Minibinder design against a Pseudomonadota PAC domain-containing protein

Target sequence: MAERIRTHDWSDTPLGPIEGWPQSLKTVVGMMVAAPNPMVLLWGQAGTLIYNDGYARFAGRRHPELLGMGAREGWPEIADFNDTNIRRALAGEAWSLKDQELTLDRRGSPEPTWLDLDYVPVGDESGRPAGLIVFVTETTDRVQAERRVREEAERQRQML

Starting binder sequence: SEELKKELEEFEKPVLNDFIKLVKNVFSNKNGEAGKKLLKRLFRAFVEYLQKYGEEAEEALKS

A model of the two together, with the target as the first chain:
Amino acid sequence: MAERIRTHDWSDTPLGPIEGWPQSLKTVVGMMVAAPNPMVLLWGQAGTLIYNDGYARFAGRRHPELLGMGAREGWPEIADFNDTNIRRALAGEAWSLKDQELTLDRRGSPEPTWLDLDYVPVGDESGRPAGLIVFVTETTDRVQAERRVREEAERQRQML
Amino acid sequence: SEELKKELEEFEKPVLNDFIKLVKNVFSNKNGEAGKKLLKRLFRAFVEYLQKYGEEAEEALKS
Repeated sequence: MAERIRTHDWSDTPLGPIEGWPQSLKTVVGMMVAAPNPMVLLWGQAGTLIYNDGYARFAGRRHPELLGMGAREGWPEIADFNDTNIRRALAGEAWSLKDQELTLDRRGSPEPTWLDLDYVPVGDESGRPAGLIVFVTETTDRVQAERRVREEAERQRQML
Repeated sequence: SEELKKELEEFEKPVLNDFIKLVKNVFSNKNGEAGKKLLKRLFRAFVEYLQKYGEEAEEALKS
């Protein structure tokens, strides 16, 4: 992702060309690209998307088109959810969600997913909140496995 | 060299300041075990960033 971010044409995005990016944005992008965990940045009111390799794998078929899109256009099936997330972050709020269910179209059709999500507001050079960084951990397999075990235990209980 | 040390200090100072702002944002809004977990993830990301920067600086000195 580092090379792809560096060579992407940002001039048509709300961010503008990289030469004009504030140091605060450059720092967060540098941290995000170095991290092994899936991470995505939503910058500004439009939630302009920048992300690392872990998130690119999570996004499936949506990558590489997501890069530089606004959050509403990039994930239309959860646009209202992300609008709320952006509003909270631009108000300076940090928060976490555990096993959040989201229906995403990342493989050609809608699929249910469960996610651990951590949201941290990112300030600009003025110190005001200007964006949102998100740590994403998919918990789908664990959530579904726990349901199967619970269903098996209930079935065994009824057989007694 | 002194040029390399000066360049590292000029890079590290604003980067450290930006990281401290992220940590403060977590402290002002989040408490308990969930806050500790988020801070651990932020610190891991930052440490990996500094390690990658240090490796790139060492490679540049060799060339």

All structures and outcomes described here were computed, and none was tested in the laboratory.

Mutant 1. Y49→N changed the binder's second helix. The starting design had no reliable pose, so the tyrosine's partners were unknown. The mutant was a poorer predicted binder and was dropped. It could not be placed reliably either, leaving no contacts to explain the difference.

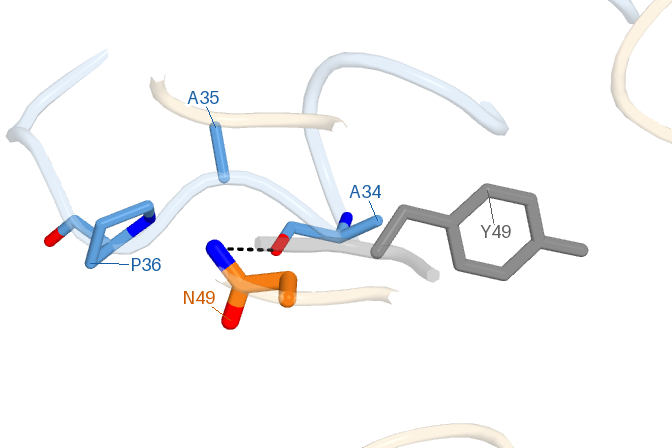
Y49→N near target A34, A35 and P36, with the old binder overlaid on the new pose, the old side chain gray, the new one orange and target residues blue. Throughout, dashed lines are the polar contacts of just the one model drawn; the description keeps to bonds found in a majority of the models.

Mutant 2. K37→R replaced a second-helix lysine in the same unplaced starting design. The predicted effect was positive, and the mutation was kept. The binder now had a defined pose, with R37 forming a salt bridge to target D118. Arginine's broad, charged tip pairs well with a carboxylate and may have supplied an anchor.

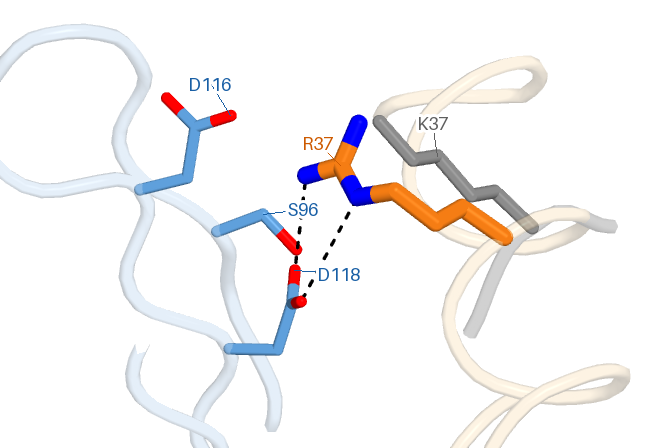
K37→R with target S96, D116 and D118.

Mutant 3. R41→K, one turn further along, replaced an arginine that paired with target D118, lay against F135 and hydrogen-bonded to T137. This was predicted to improve binding and was carried forward. Lysine kept the salt bridge and the F135 contact but gave up the hydrogen bond. That bond was evidently dispensable, though the contacts did not explain the gain.

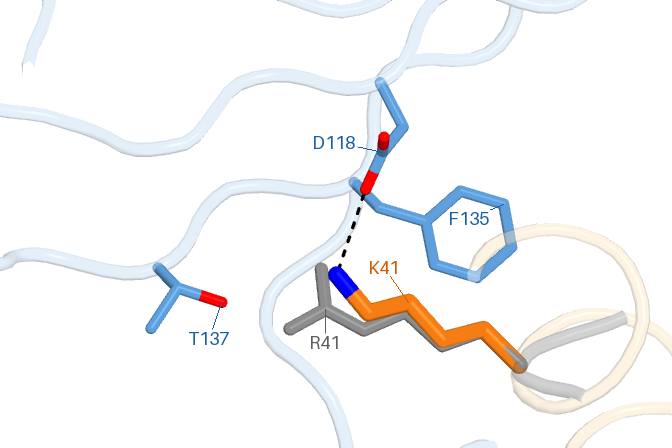
R41→K with target D118, F135 and T137.

Mutant 4. In N29→M + A34→D, the binder's loop residue N29 had rested on target A94 and W95 and hydrogen-bonded to S96, which the binder's A34 only grazed. The pair was expected to help, and both were retained. M29 still covered target A94 and W95, and D34 settled against S96. The hydrogen bond to S96 disappeared, as did one from binder S28 to the target's G92 backbone. Methionine may suit that nonpolar patch better, but neither mutation was tested alone.

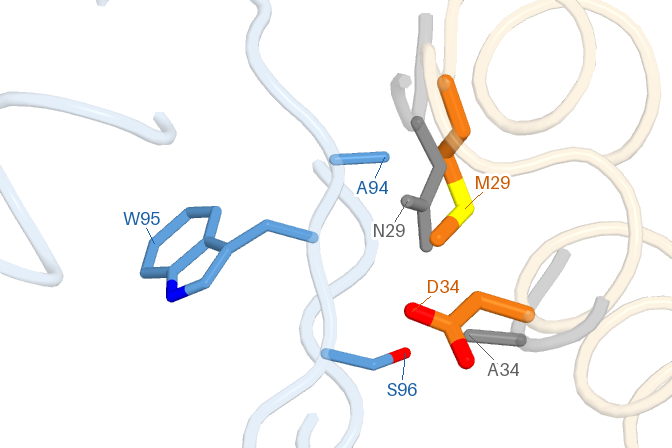
N29→M + A34→D with target A94, W95 and S96.

Mutant 5. S28→K + A45→T altered two lightly engaged residues: S28 brushed target G92 and A94, and A45 brushed target M31, A34 and A35. Predicted binding was essentially unchanged, and neither was adopted. K28 found no lasting partner, while T45 met target M31 and M39. Contacts gained and lost elsewhere may have balanced out.

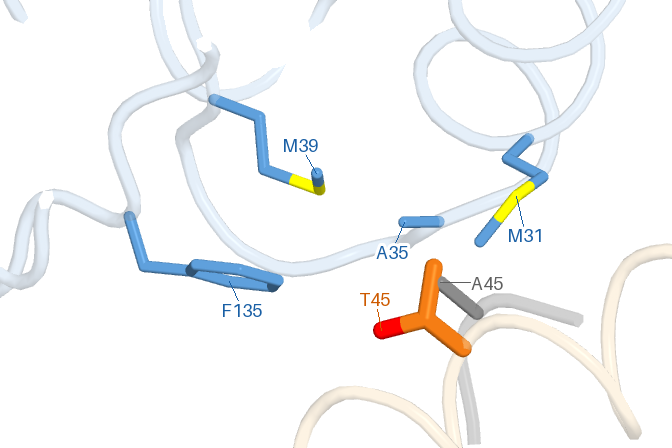
A45→T with target M31, A35, M39 and F135.

Mutant 6. L39→I changed a second-helix residue of the binder that had no persistent contact with the target. The predicted effect was neutral, so leucine stayed. Isoleucine also remained clear of the target, and although binder P14 lost touch with target Q23, the conservative swap seemed to matter little.

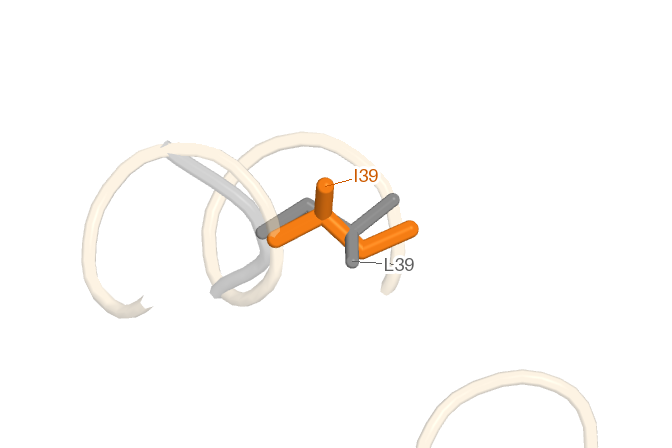
L39→I, with no target residue near enough to show.

Mutant 7. L38→E replaced a second-helix leucine lying against target D118, V120 and F135. It was predicted to impair binding severely and was discarded. No reliable pose remained. Glutamate would have put a negative charge beside the target's aspartate and against two hydrophobic side chains, probably a costly combination.

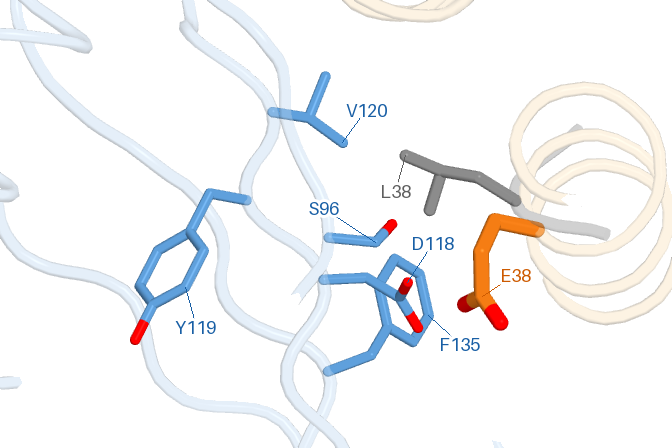
L38→E overlaid on the earlier pose, with target D118, V120 and F135.

Mutant 8. K21→S shortened a first-helix lysine that just reached target D124. It made no appreciable predicted difference, and K21 was retained. Serine had no stable contact, and binder D18 was no longer close to the like-charged target E125. The lysine's glancing contact apparently contributed little at this stage.

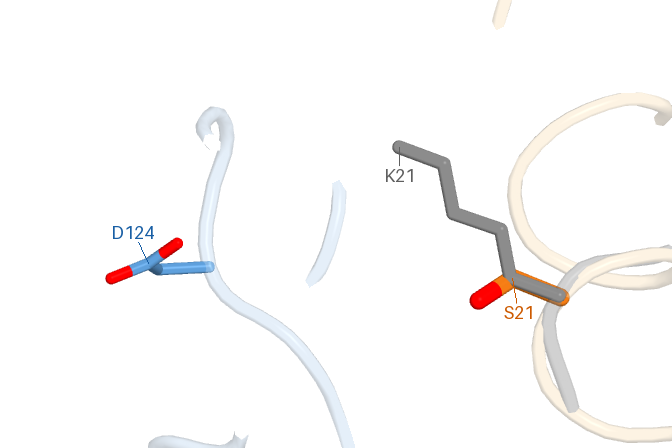
K21→S with target D124.

Mutant 9. N17→K + E55→R changed one residue in each helix, neither in steady contact with the target. The result was a better predicted binder and became the best design so far. The new side chains also stayed off the target, but binder A45 gained contact with target M31. Added positive charge might complement the target's acidic residues at a distance, though the contacts established no cause and the two mutations were not separated.

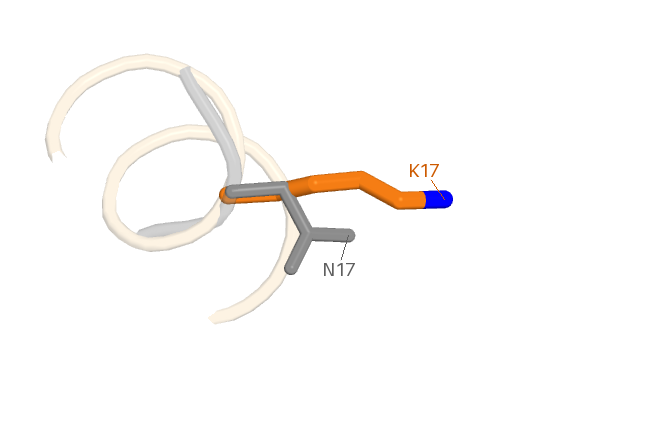
N17→K, with no target residue near enough to show.

Mutant 10. F19→E replaced a first-helix phenylalanine that leaned on target M31. The predicted effect was strongly negative, and F19 stayed. The binder could no longer be placed with confidence. A carboxylate is a poor partner for methionine, and losing the ring may also have disturbed packing between the binder's helices.

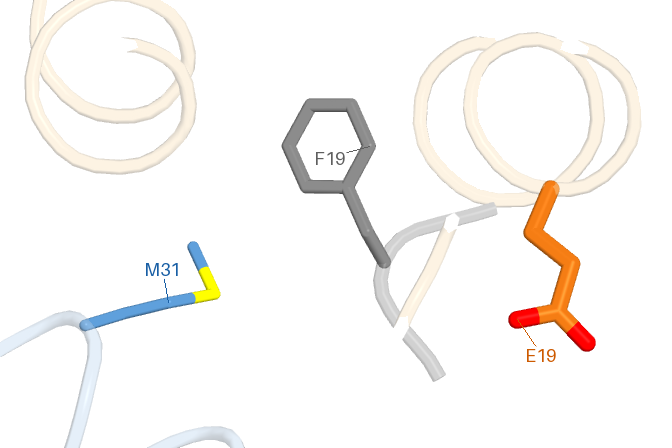
F19→E overlaid on the earlier pose, with target M31.

Mutant 11. N25→Y + Y49→L changed both helices. N25 had touched target P121 and hydrogen-bonded to its backbone, while Y49 spanned target T27, G30 and M31. The combination was expected to hurt badly and was rejected. Y25 contacted target V120 and P121 without the hydrogen bond, L49 fell short of T27, and binder L22 lost target V28 and I133. This mutant alone could not show which mutation was responsible.

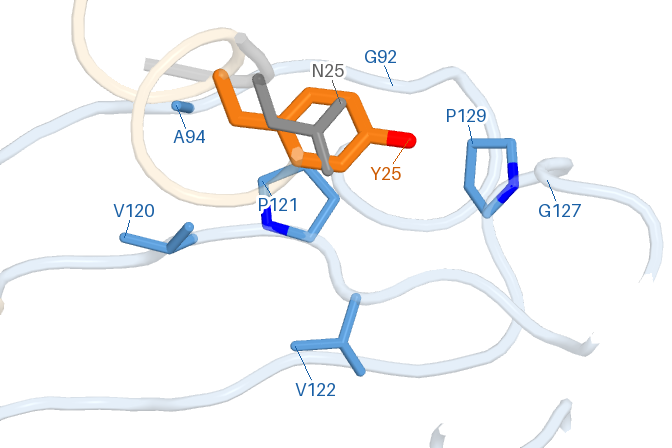
N25→Y with target G92, V120, P121 and P129.

Mutant 12. In K41→Y + L42→Y, the lysine had paired with target D118 and touched F135, and the leucine had sat against V120 and F135. This was a much poorer predicted binder, and both original residues stayed. Y41 kept only the F135 contact. Y42 additionally reached target I133, while binder L22 lost I133 and V122. The missing salt bridge, crowding by two large rings, or both could account for the result.

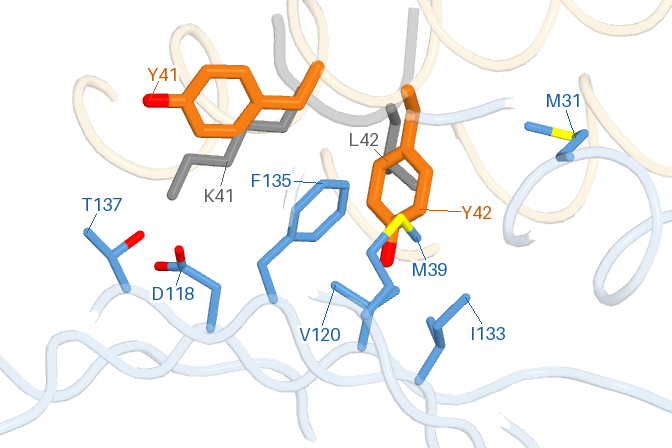
K41→Y + L42→Y with target D118, V120, I133 and F135.

Mutant 13. S28→D revisited the serine at the end of the first helix that skimmed target G92 and A94. It was predicted to impair binding and was set aside. Aspartate made no lasting contact, and binder A45 lost target M31. Since lysine had been tolerated here alongside A45→T, negative charge near target E93 was a possible cause.

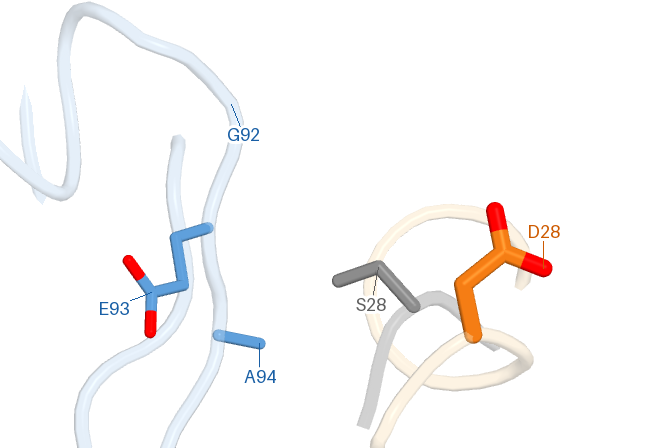
S28→D with target G92, E93 and A94.

Mutant 14. N25→Y + L38→V replaced the asparagine bonded to the target's P121 backbone and the leucine against target D118, V120 and F135. The pair was predicted to improve binding and became the best design so far. Y25 spread across target G92, P121 and P129. V38 touched only D118, while binder L22 traded target I133 for V120 and A45 gained A35. Aromatic rings stack well against prolines, and valine, unlike glutamate, kept position 38 nonpolar, but neither could be credited alone. The result also pointed to Y49→L as the likelier problem in mutant 11.

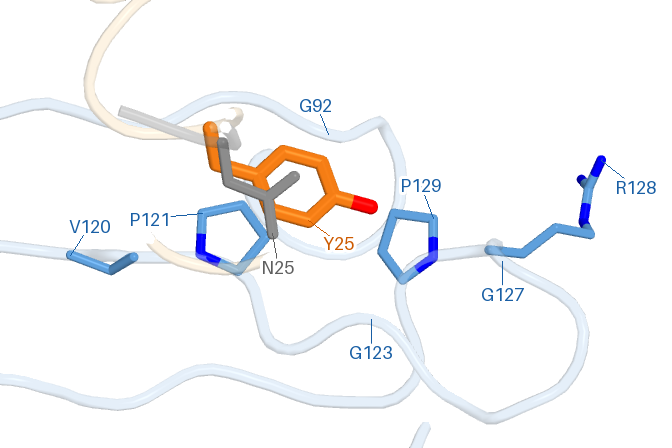
N25→Y with target G92, P121 and P129.

Mutant 15. A45→Y enlarged a second-helix alanine nestled against target M31 and A35. The predicted effect was negative, so alanine remained. Tyrosine kept both contacts, added target N37, M39 and F135, and hydrogen-bonded to N37. However, binder F19 and L22 both lost target M31, and R44 lost P36. The ring probably displaced its neighbours in a way the smaller threonine had not.

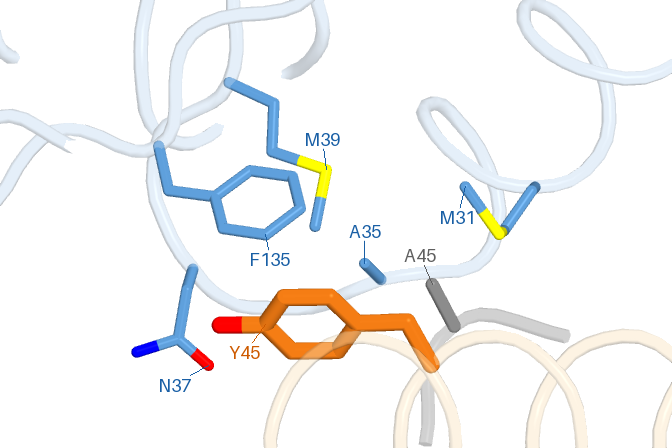
A45→Y with target M31, A35, N37, M39 and F135.

Mutant 16. D18→V replaced a first-helix aspartate that touched target S24 and T27, hydrogen-bonded to T27 and sat near the like-charged E125. It was expected to hurt considerably and was not kept. Valine still touched both residues but could not form the hydrogen bond. Binder L22 lost target V28, and A45 lost M31 and A35, although F46 gained M31. The bond probably helped position the helix, outweighing any repulsion from E125.

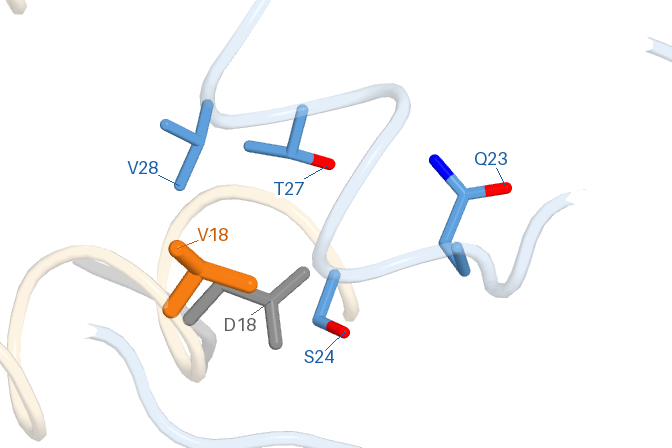
D18→V with target Q23, S24, T27 and V28.

The best design overall was mutant 14, a far better predicted binder than the start, with a confidently modelled interface. It carried N17→K + N25→Y + N29→M + A34→D + K37→R + L38→V + R41→K + E55→R.

Final binder sequence: SEELKKELEEFEKPVLKDFIKLVKYVFSMKNGEDGKRVLKKLFRAFVEYLQKYGREAEEALKS

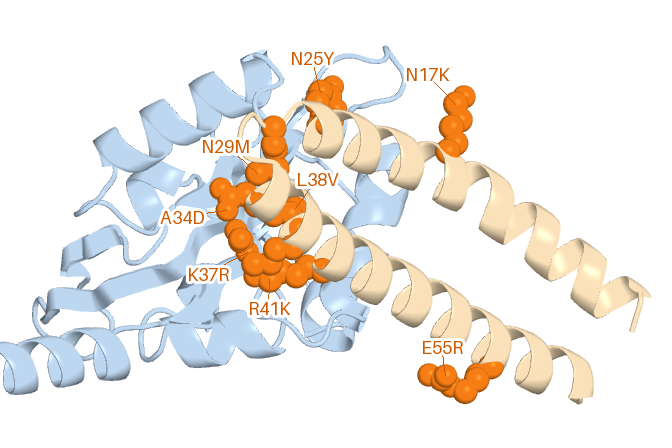
The final complex, with the target pale blue, the binder pale orange and side chains that differ from the start as orange spheres.

The predictions favored a hydrophobic interface held between polar anchors. Binder F19, L22, A45 and Y49 surrounded target M31, with a large nonpolar side chain preferred at 19, a small one at 45 and, tentatively, tyrosine at 49. Binder L22, V26 and L42 covered the patch formed by target V120, V122 and F135. At its edge, the favored designs placed Y25 on target P121 and P129, and M29 on A94 and W95. The polar anchors were arginine at binder 37 and lysine at 41, both paired with target D118, and a hydrogen-bond acceptor at 18 for target T27, with a nonpolar residue preferred at 38. The predictions argued against acidic residues at binder 19, 28 and 38, valine at 18, and tyrosine at 45 or at 41 and 42 together, even where a larger side chain added contacts of its own.